The target is a DinB family protein from Chloroflexota.

Target sequence: MPKPTRYGFLLAMTKMKKIIPTEITESNIAQIINLLSNTPRKLEDLCTRFSDEQFVKPLGTGERSLTENIAHLLHCEAIASEFIYLALLKNEATFNDIHPEREYGKLLRYDLFPFKSLVDYFTFRRTVLLRVLTSLKAEQWSRSIPEKGKIRQESVYWRARSLALHELEHINDIEIKLAKLEVK

Starting binder sequence: GLTDEQYEKLENKYDEKYGKQLMKLLAEGEKEVEKAMAAGKSKKELRKLIKKHGKKQKKHIKKTVGLVSWSMADKMRQAAKPFVAQMLERI

Backbone model:
């Protein structure tokens, strides 16, 4: 039964977006890469703190478990990385988005795997993505492709920034929920 | 077209609008279920009312596709997801 303040929810998101400005600069790119590199480390820390039974327990009535949270992060990473790779490889391709839960969640069933295995998989996928991103020349960050249902073409920079901020928000939310459970 | 900064401002505007509307729908749903409980409605009537509000919330979220940010879309889904289960637990 969530009772967030209307503006607390929006203010947190607005402040998070200010961490990385929309302008494509070397400094802003470095911040994106830093955030993306921190995500697997924070997830690995969770592996050491809980038992296998705790990973599959909902964090509250009707809420995601830790396993369901990592599954969501994997779905969103897959969508973002596929967009980024397509934008780097093709000039005239259109990206058709995939719903992270309704489509990937139903097909992939990450809920059937141990949490630690999912974190290891996320970490390897992140290693590949970071290798690609750190190899890019400046002009490649502004490459974009059309996406069905979007009002404009999003760039590699925009999608990488969005992924970094999305992951940071989810990690912060998970830690807040875990802190509430650990206070007894 | 829009610059990245202009697009972000537009996205923030939609995030605020649809996020507020969802919070209002959640609060209204809870209030109406509590009112119906106080009025002595049957469990069958209460379940039907709870599911009606859950469907209304899902319909609201669906119309925001392509307008709100990636993060706001997920936050709205996660705020609404436990509504039915949490209300059913209280009756």
């Amino acid at each position: 039964m969530p009772k967030p303040t209307r503006y607390g929810f929006l203010l947190a998101m607005t402040k998070m977006k200010k961490i990385i400005p929309t302008e494509i600069t070397e400094s802003n790119i470095a911040q994106i890469i830093n955030l993306l590199s921190n995500t697997p480390r924070k997830l690995e820390d969770l592996c050491t703190r809980f038992s296998d039974e705790q990973f599959v327990k909902p964090l509250g009535t009707g809420e995601r478990s830790l396993t369901e949270n990592i599954a969501h992060l994997l779905h969103c990473e897959a969508i973002a990385s596929e967009f980024i790779y397509l934008a780097l490889l093709k000039n005239e391709a259109t990206f058709n988005d995939i719903h992270p839960e309704r489509e990937y969640g139903k097909l992939l069933r990450y809920d059937l795997f141990p949490f630690k295995s999912l974190v290891d998989y996320f970490t390897f996928r992140r290693t590949v993505l970071l290798r690609v991103l750190t190899s890019l020349k400046a002009e490649q960050w502004s490459r974009s492709i059309p996406e069905k249902g979007k009002i404009r073409q999003e760039s590699v920079y925009w999608r990488a920034r969005s992924l970094a901020l999305h992951e940071l928000e989810h990690i912060n939310d998970i830690e807040i929920k875990l802190a509430k459970l650990e206070v007894k | 077209g829009l610059t990245d900064e202009q697009y972000e401002k537009l996205e923030n505007k939609y995030d605020e609008k649809y996020g507020k509307q969802l919070m209002k729908l959640l609060a209204e749903g809870e209030k109406e279920v509590e009112k119906a409980m106080a009025a002595g409605k049957s469990k069958k009537e209460l379940r039907k009312l709870i599911k009606k509000h859950g469907k209304k919330q899902k319909k609201h979220i669906k119309k925001t596709v392509g307008l709100v940010s990636w993060s706001m879309a997920d936050k709205m889904r996660q705020a609404a997801k436990p509504f039915v289960a949490q209300m059913l637990e209280r009756i």

All structures and binding outcomes described here were computed, not measured.

## Variant 1

The swaps p.Trp70Leu/p.Met72Trp/p.Gln86Asn altered binder helix 3. Trp70 had rested on the target's Cys76 and Ala80, Met72 on its Phe9, Leu10 and Met13, and Gln86 had hydrogen-bonded to its Thr61 backbone. Predicted affinity decreased sharply, and the starting design remained the template. No reliable pose emerged, though resizing two hydrophobic side chains may have spoiled the fit.

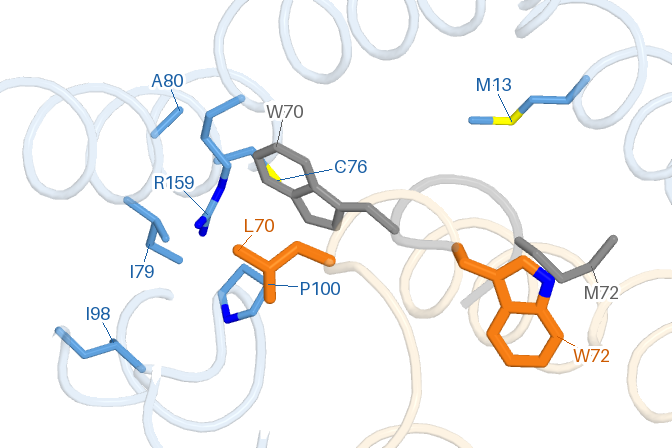
Binder swaps p.Trp70Leu/p.Met72Trp near target Met13, Cys76 and Ala80, with old side chains gray, new ones orange and target residues blue. In every panel, a dashed line is a polar contact in that particular model; the description keeps to bonds found in a majority of the models.

## Variant 2

In helix 1, p.Asp4Pro/p.Glu8Tyr replaced acids that formed salt bridges with the target's Arg152 and Arg161, respectively. The variant was predicted to bind worse. The pose shifted, with Tyr8 lying against target Trp158 and Pro4 only grazing it. Losing both bridges was the likely cost.

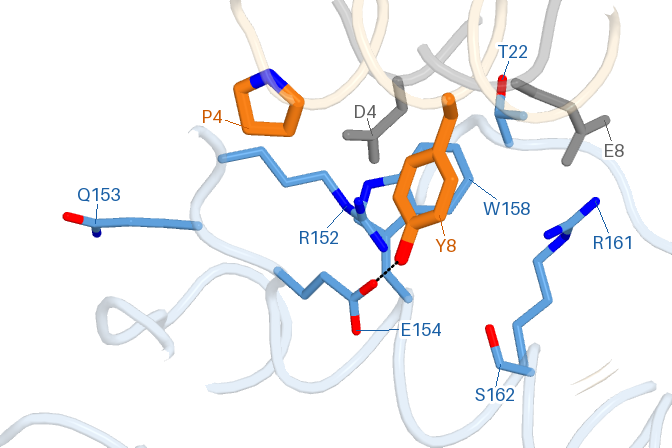
The swaps p.Asp4Pro/p.Glu8Tyr beside target Arg152, Trp158 and Arg161.

## Variant 3

Next came p.Glu11Arg/p.Lys20Pro/p.Glu30Ile, all in helix 1. Glu11 had paired with target Lys17, Lys20 had touched target Tyr7, and Glu30 had no stable partner. The calculation strongly disfavored this set and could not place the binder with confidence. Charge repulsion and a helix-breaking proline were both plausible causes.

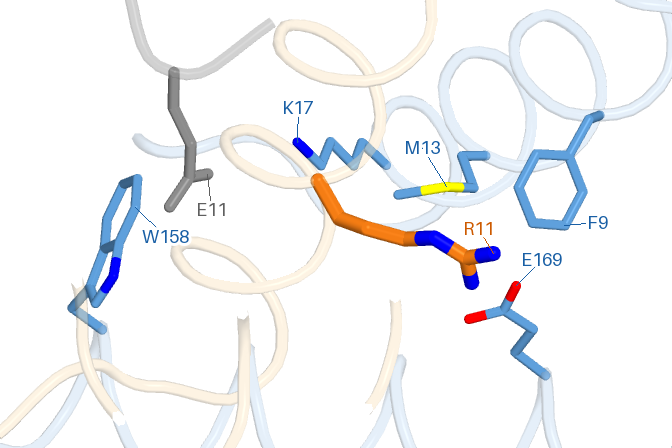
The swap p.Glu11Arg near target Lys17, overlaid on the template's pose.

## Variant 4

In p.Tyr7Gln/p.Gly66His/p.Gln78Glu, the binder's Tyr7 had contacted target Ile151, Arg152 and Trp158. Gly66, in helix 2, had brushed target Gly149, and Gln78, in helix 3, had leaned on target Arg64. Predicted affinity increased, and this became the template. Gln7 retained Arg152 and Trp158, His66 found no steady partner, and Glu78 bridged to target Arg64 and Lys177, close to the acidic Asp173. No single swap could be credited.

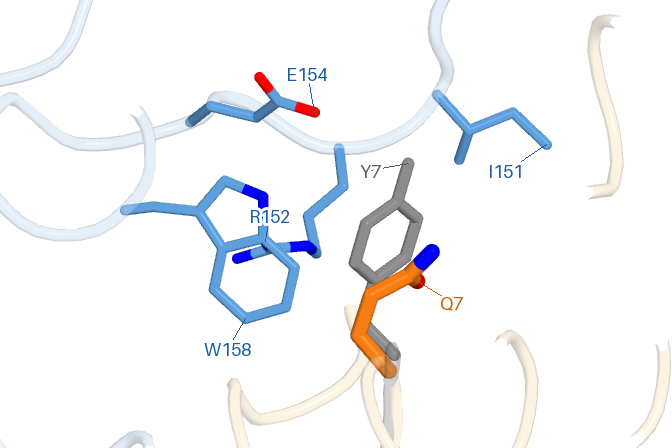
The swap p.Tyr7Gln against target Ile151, Arg152 and Trp158.

## Variant 5

The pair p.Leu2Trp/p.Trp70Tyr changed a loop residue that skimmed target Arg152 and a ring now nestled against target Cys76, Ser162, Leu163 and His166. Predicted binding was about the same, so the template stayed. Trp2 remained peripheral and Tyr70 kept only His166, suggesting that a smaller aromatic ring was tolerable.

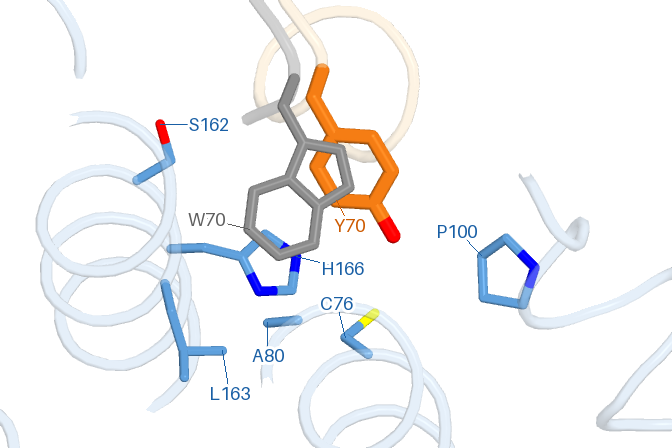
The swap p.Trp70Tyr among target Cys76, Ser162, Leu163 and His166.

## Variant 6

Before p.Met23Ala/p.Pro82Val, the binder's Met23 lay on target Tyr7 and Leu10, and its Pro82 on target Gly62 and Glu63. The result was a better predicted binder and the new template. Val82 kept its partners and Ala23 made only light contact, while binder Leu22 reached target Leu10 and binder Ser71 hydrogen-bonded to target Glu169. Less bulk at 23 may have allowed closer seating, or removing proline may have steadied helix 3.

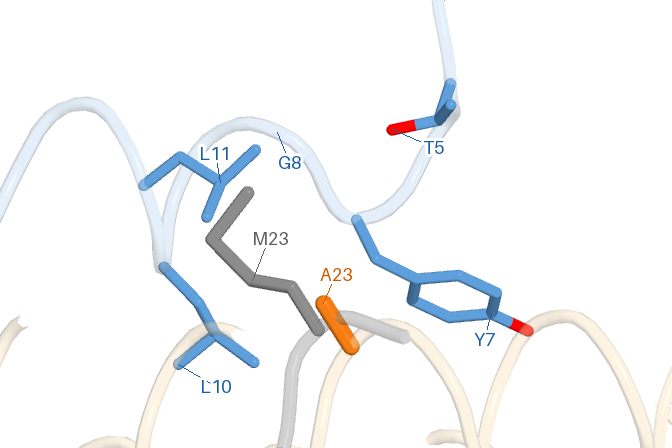
The swap p.Met23Ala facing target Tyr7 and Leu10.

## Variant 7

The single swap p.Gln7Asp replaced an amide resting on target Arg152 and Trp158. It was expected to hurt binding. Asp7 gained a salt bridge with Arg152 but no longer reached Trp158, and the bridge apparently did not repay the lost packing.

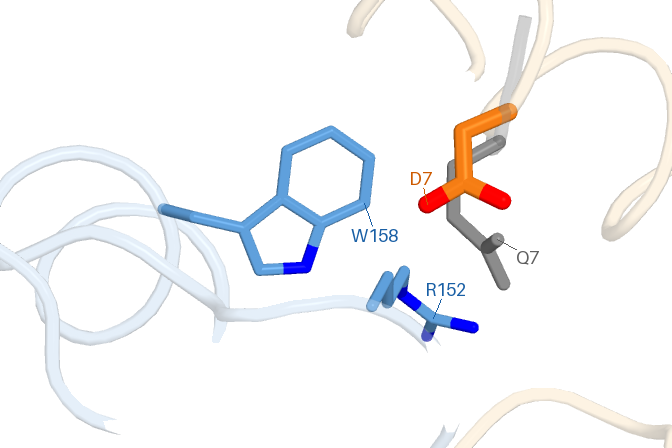
The swap p.Gln7Asp beside target Arg152 and Trp158.

## Variant 8

With p.Ala27Val/p.Glu78Lys, the binder changed an alanine touching target Tyr7 and the acid bridging to target Arg64 and Lys177. Predicted affinity fell. Val27 added contact with target Thr5, while Lys78 paired with target Glu63 and Asp173 but sat near Lys177. Binder Lys75 lost its own bridge to Asp173, so the lysines may have competed, although Val27 could also have been responsible.

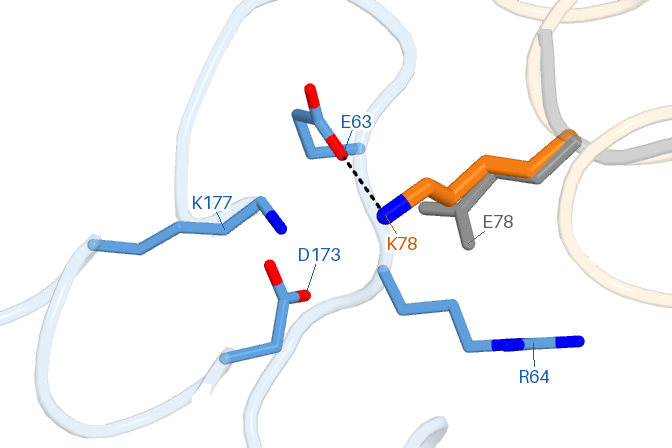
The swap p.Glu78Lys amid target Glu63, Arg64, Asp173 and Lys177.

## Variant 9

The swap p.Gln7Arg returned to the glutamine on target Arg152 and Trp158. This variant was predicted to bind worse. Arg7 kept both contacts and hydrogen-bonded to the target's Gln153 backbone, but it brought positive charge beside Arg152, which lost its bridge to binder Asp4. That disruption probably outweighed the new bond.

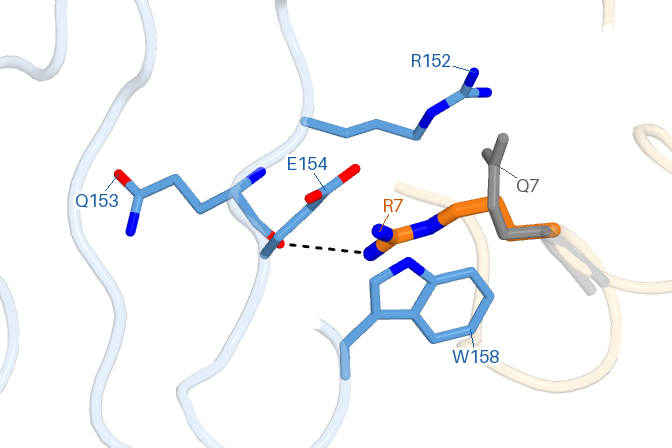
The swap p.Gln7Arg near target Arg152, Gln153, Glu154 and Trp158.

## Variant 10

The swaps p.Asp15Leu/p.Ala23Val/p.Met72Val involved Asp15, barely reaching target Thr14, Ala23, lightly touching target Tyr7 and Leu10, and Met72, seated on target Leu10 and Met13. The variant was a far poorer predicted binder. The pose moved, Leu15 and Val23 both met Leu10, and Val72 retained only Met13. Repacking around Leu10 may have displaced the binder.

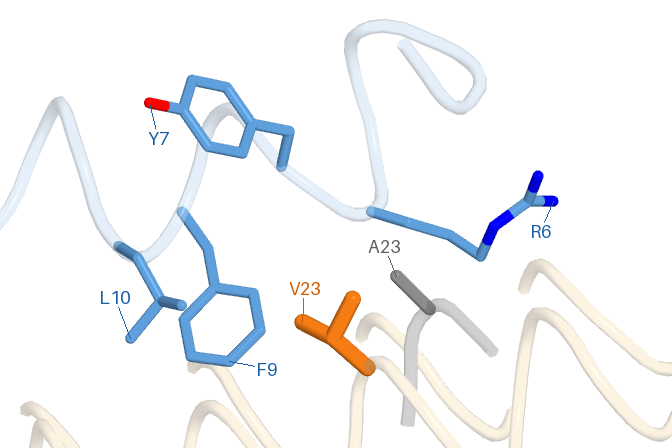
The swap p.Ala23Val near target Tyr7, Phe9 and Leu10.

## Variant 11

In helix 1, p.Glu30Gln neutralized an acid that by now bridged to target Arg6 and hydrogen-bonded to target Tyr7. Predicted affinity hardly changed, and the template was kept. Gln30 gave up both interactions and touched target Pro4 instead, which suggested that they contributed little.

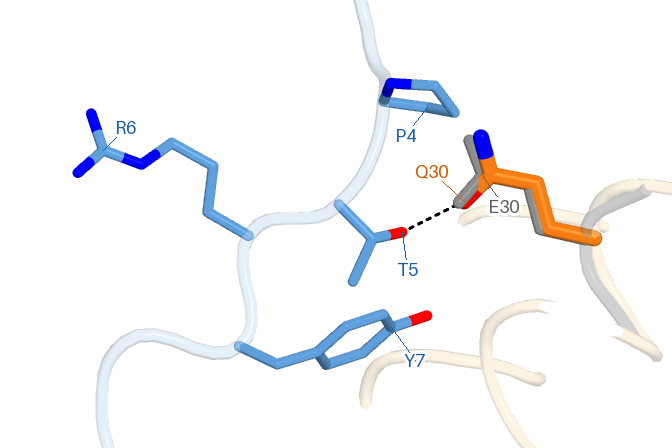
The swap p.Glu30Gln near target Pro4, Arg6 and Tyr7.

## Variant 12

The swap p.Glu30Asp shortened the same partner of target Arg6 and Tyr7. The calculation had no clear preference, so Glu30 stayed. Asp30 preserved the bridge and the hydrogen bond, consistent with a forgiving position.

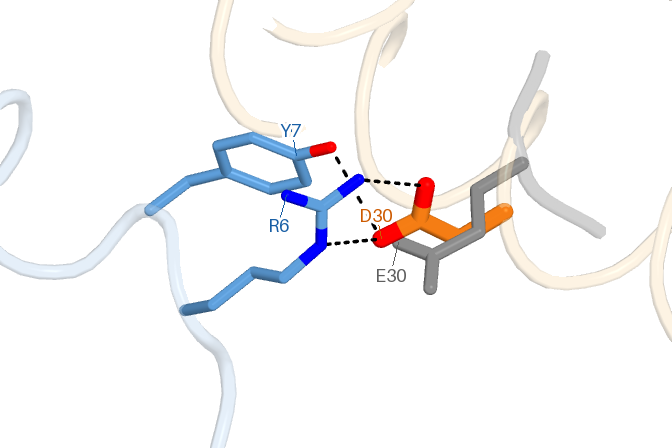
The swap p.Glu30Asp beside target Arg6 and Tyr7.

## Variant 13

Near the start of helix 1, p.Asp4Ser replaced the acid that paired with target Arg152 and rested on target Trp158. Predicted affinity decreased. Ser4 only brushed Trp158 and target Thr22. Binder Glu11 picked up a bridge to Arg152, but this apparently could not substitute for Asp4.

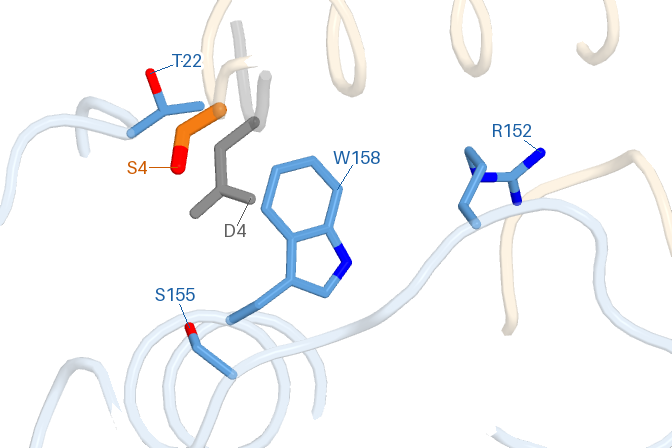
The swap p.Asp4Ser near target Thr22, Arg152 and Trp158.

## Variant 14

The swap p.Glu78Gln restored the starting residue in place of the acid bridging to target Arg64 and Lys177. It was favored by the calculation and became the template. Gln78 lay against Arg64, and binder Asp74 gained contact with target His72. A neutral amide may suit this patch of mixed charges, where burying an acid could cost more than its bridges return. In hindsight, variant 4 probably owed its gain to the other swaps.

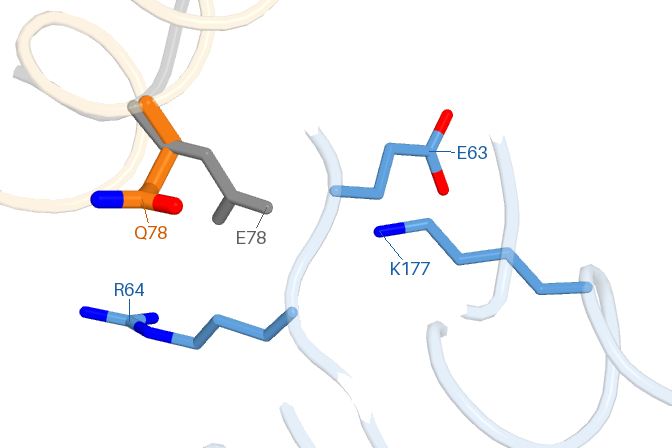
The swap p.Glu78Gln among target Glu63, Arg64 and Lys177.

## Variant 15

Three binder acids changed in p.Glu8Val/p.Asp74Glu/p.Glu89Arg. Glu8 had paired with target Arg161, Asp74 had engaged target Arg64, His72 and His170, and Glu89 had hydrogen-bonded to target Thr61. The combination was expected to hurt. Val8 touched target Thr22 and Trp158, Glu74 bonded to target His72, His166 and His170, and Arg89 merely rested on Thr61. Losing the bridges to Arg161 and Arg64 offered a likely explanation.

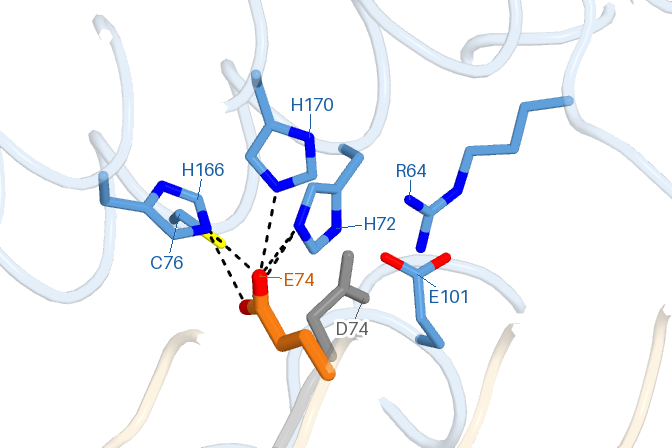
The swap p.Asp74Glu near target Arg64, His72, His166 and His170.

## Variant 16

On its own, p.Glu8Lys reversed the charge of a residue touching target Thr22 and bridging to target Arg161. The calculation disfavored it. Lys8 still touched Thr22 but placed a like charge by Arg161, supporting the idea that this site prefers an acid.

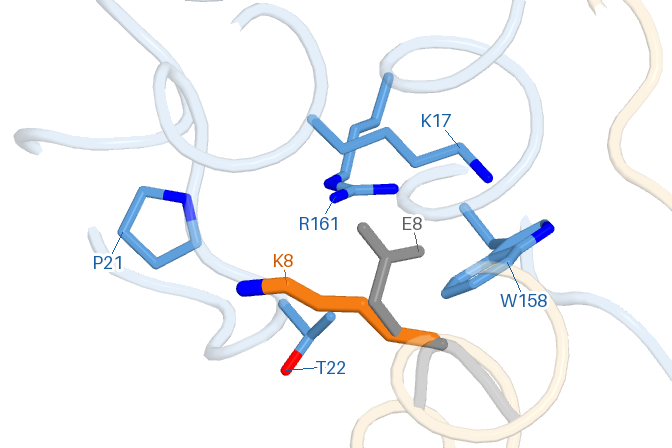
The swap p.Glu8Lys beside target Thr22 and Arg161.

## Variant 17

In p.Glu8Arg/p.Glu11Asp/p.Arg77Phe, the two glutamates had bridged to target Arg161 and Lys17, respectively, and Arg77 had lain on target His99. The variant was a poorer predicted binder. Arg8 sat near Arg161, the shorter Asp11 scarcely reached Lys17, and Phe77 had no lasting contact. Any of these changes could have contributed.

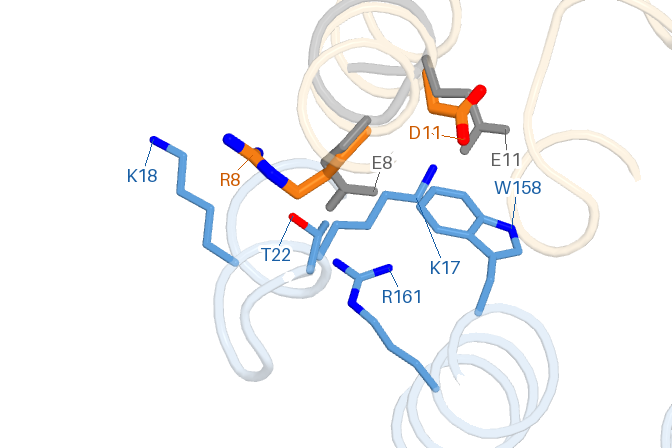
The swaps p.Glu8Arg/p.Glu11Asp near target Lys17, Trp158 and Arg161.

## Variant 18

The pair p.Ala23Phe/p.Asp74His enlarged the alanine near target Tyr7 and Leu10 and replaced the acid engaging target Arg64, His72 and His170. Predicted binding worsened. Phe23 met Tyr7, and His74 lay against target His72, Cys76, Pro100 and His166 without the Arg64 bridge or His170 bond. Those losses, or crowding at 23, may have been responsible.

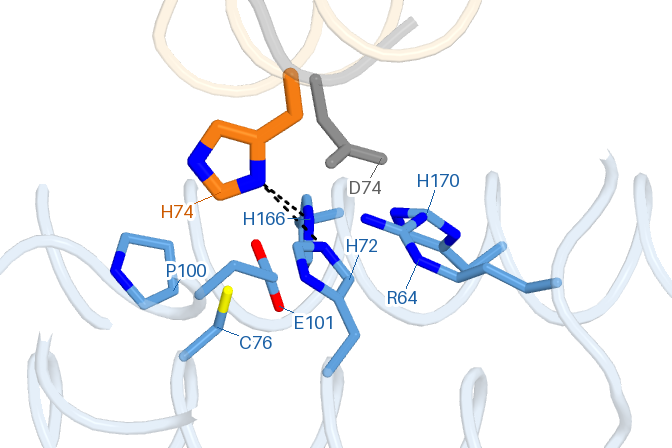
The swap p.Asp74His among target Arg64, His72, Pro100, His166 and His170.

## What the predictions favor

The best design was variant 14, carrying p.Tyr7Gln/p.Met23Ala/p.Gly66His/p.Pro82Val relative to the start. It was predicted to bind far better than the starting design, with a confidently modelled interface.

Its sequence: GLTDEQQEKLENKYDEKYGKQLAKLLAEGEKEVEKAMAAGKSKKELRKLIKKHGKKQKKHIKKTVHLVSWSMADKMRQAAKVFVAQMLERI

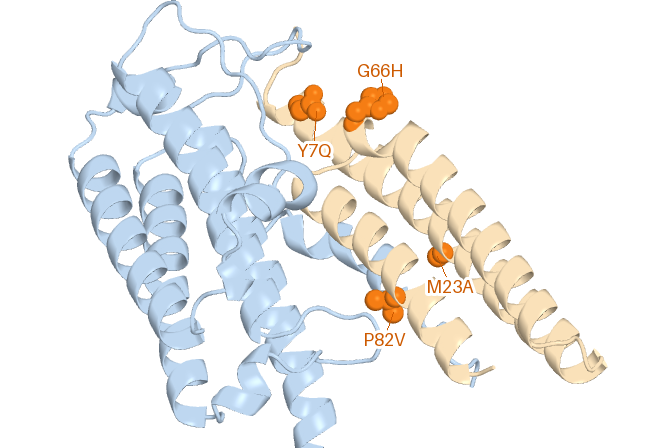
The final complex, with the target pale blue, the binder pale orange and side chains differing from the start as orange spheres.

On helix 1, the predictions favored acids facing the target's basic residues: Asp4 for Arg152, Glu8 for Arg161 and, less certainly, Glu11 for Lys17. Single swaps supported the first two. Binder position 7 did better with neutral glutamine on target Trp158 than with aspartate or arginine, while position 30 was tolerant.

On helix 3, glutamine was preferred to glutamate at 78, beside target Arg64. Evidence from combined swaps also pointed to an aromatic ring at 70 near target Cys76 and Leu163, methionine at 72 on target Leu10 and Met13, aspartate at 74 by target Arg64 and His170, and valine at 82 together with a small residue at 23.

The calculations argued against positive charge at binder positions 7 and 8, removing the acid at 4 and, more tentatively, proline within the helices or added bulk near target Tyr7 and Leu10. Extra salt bridges alone were no guarantee of better predicted binding.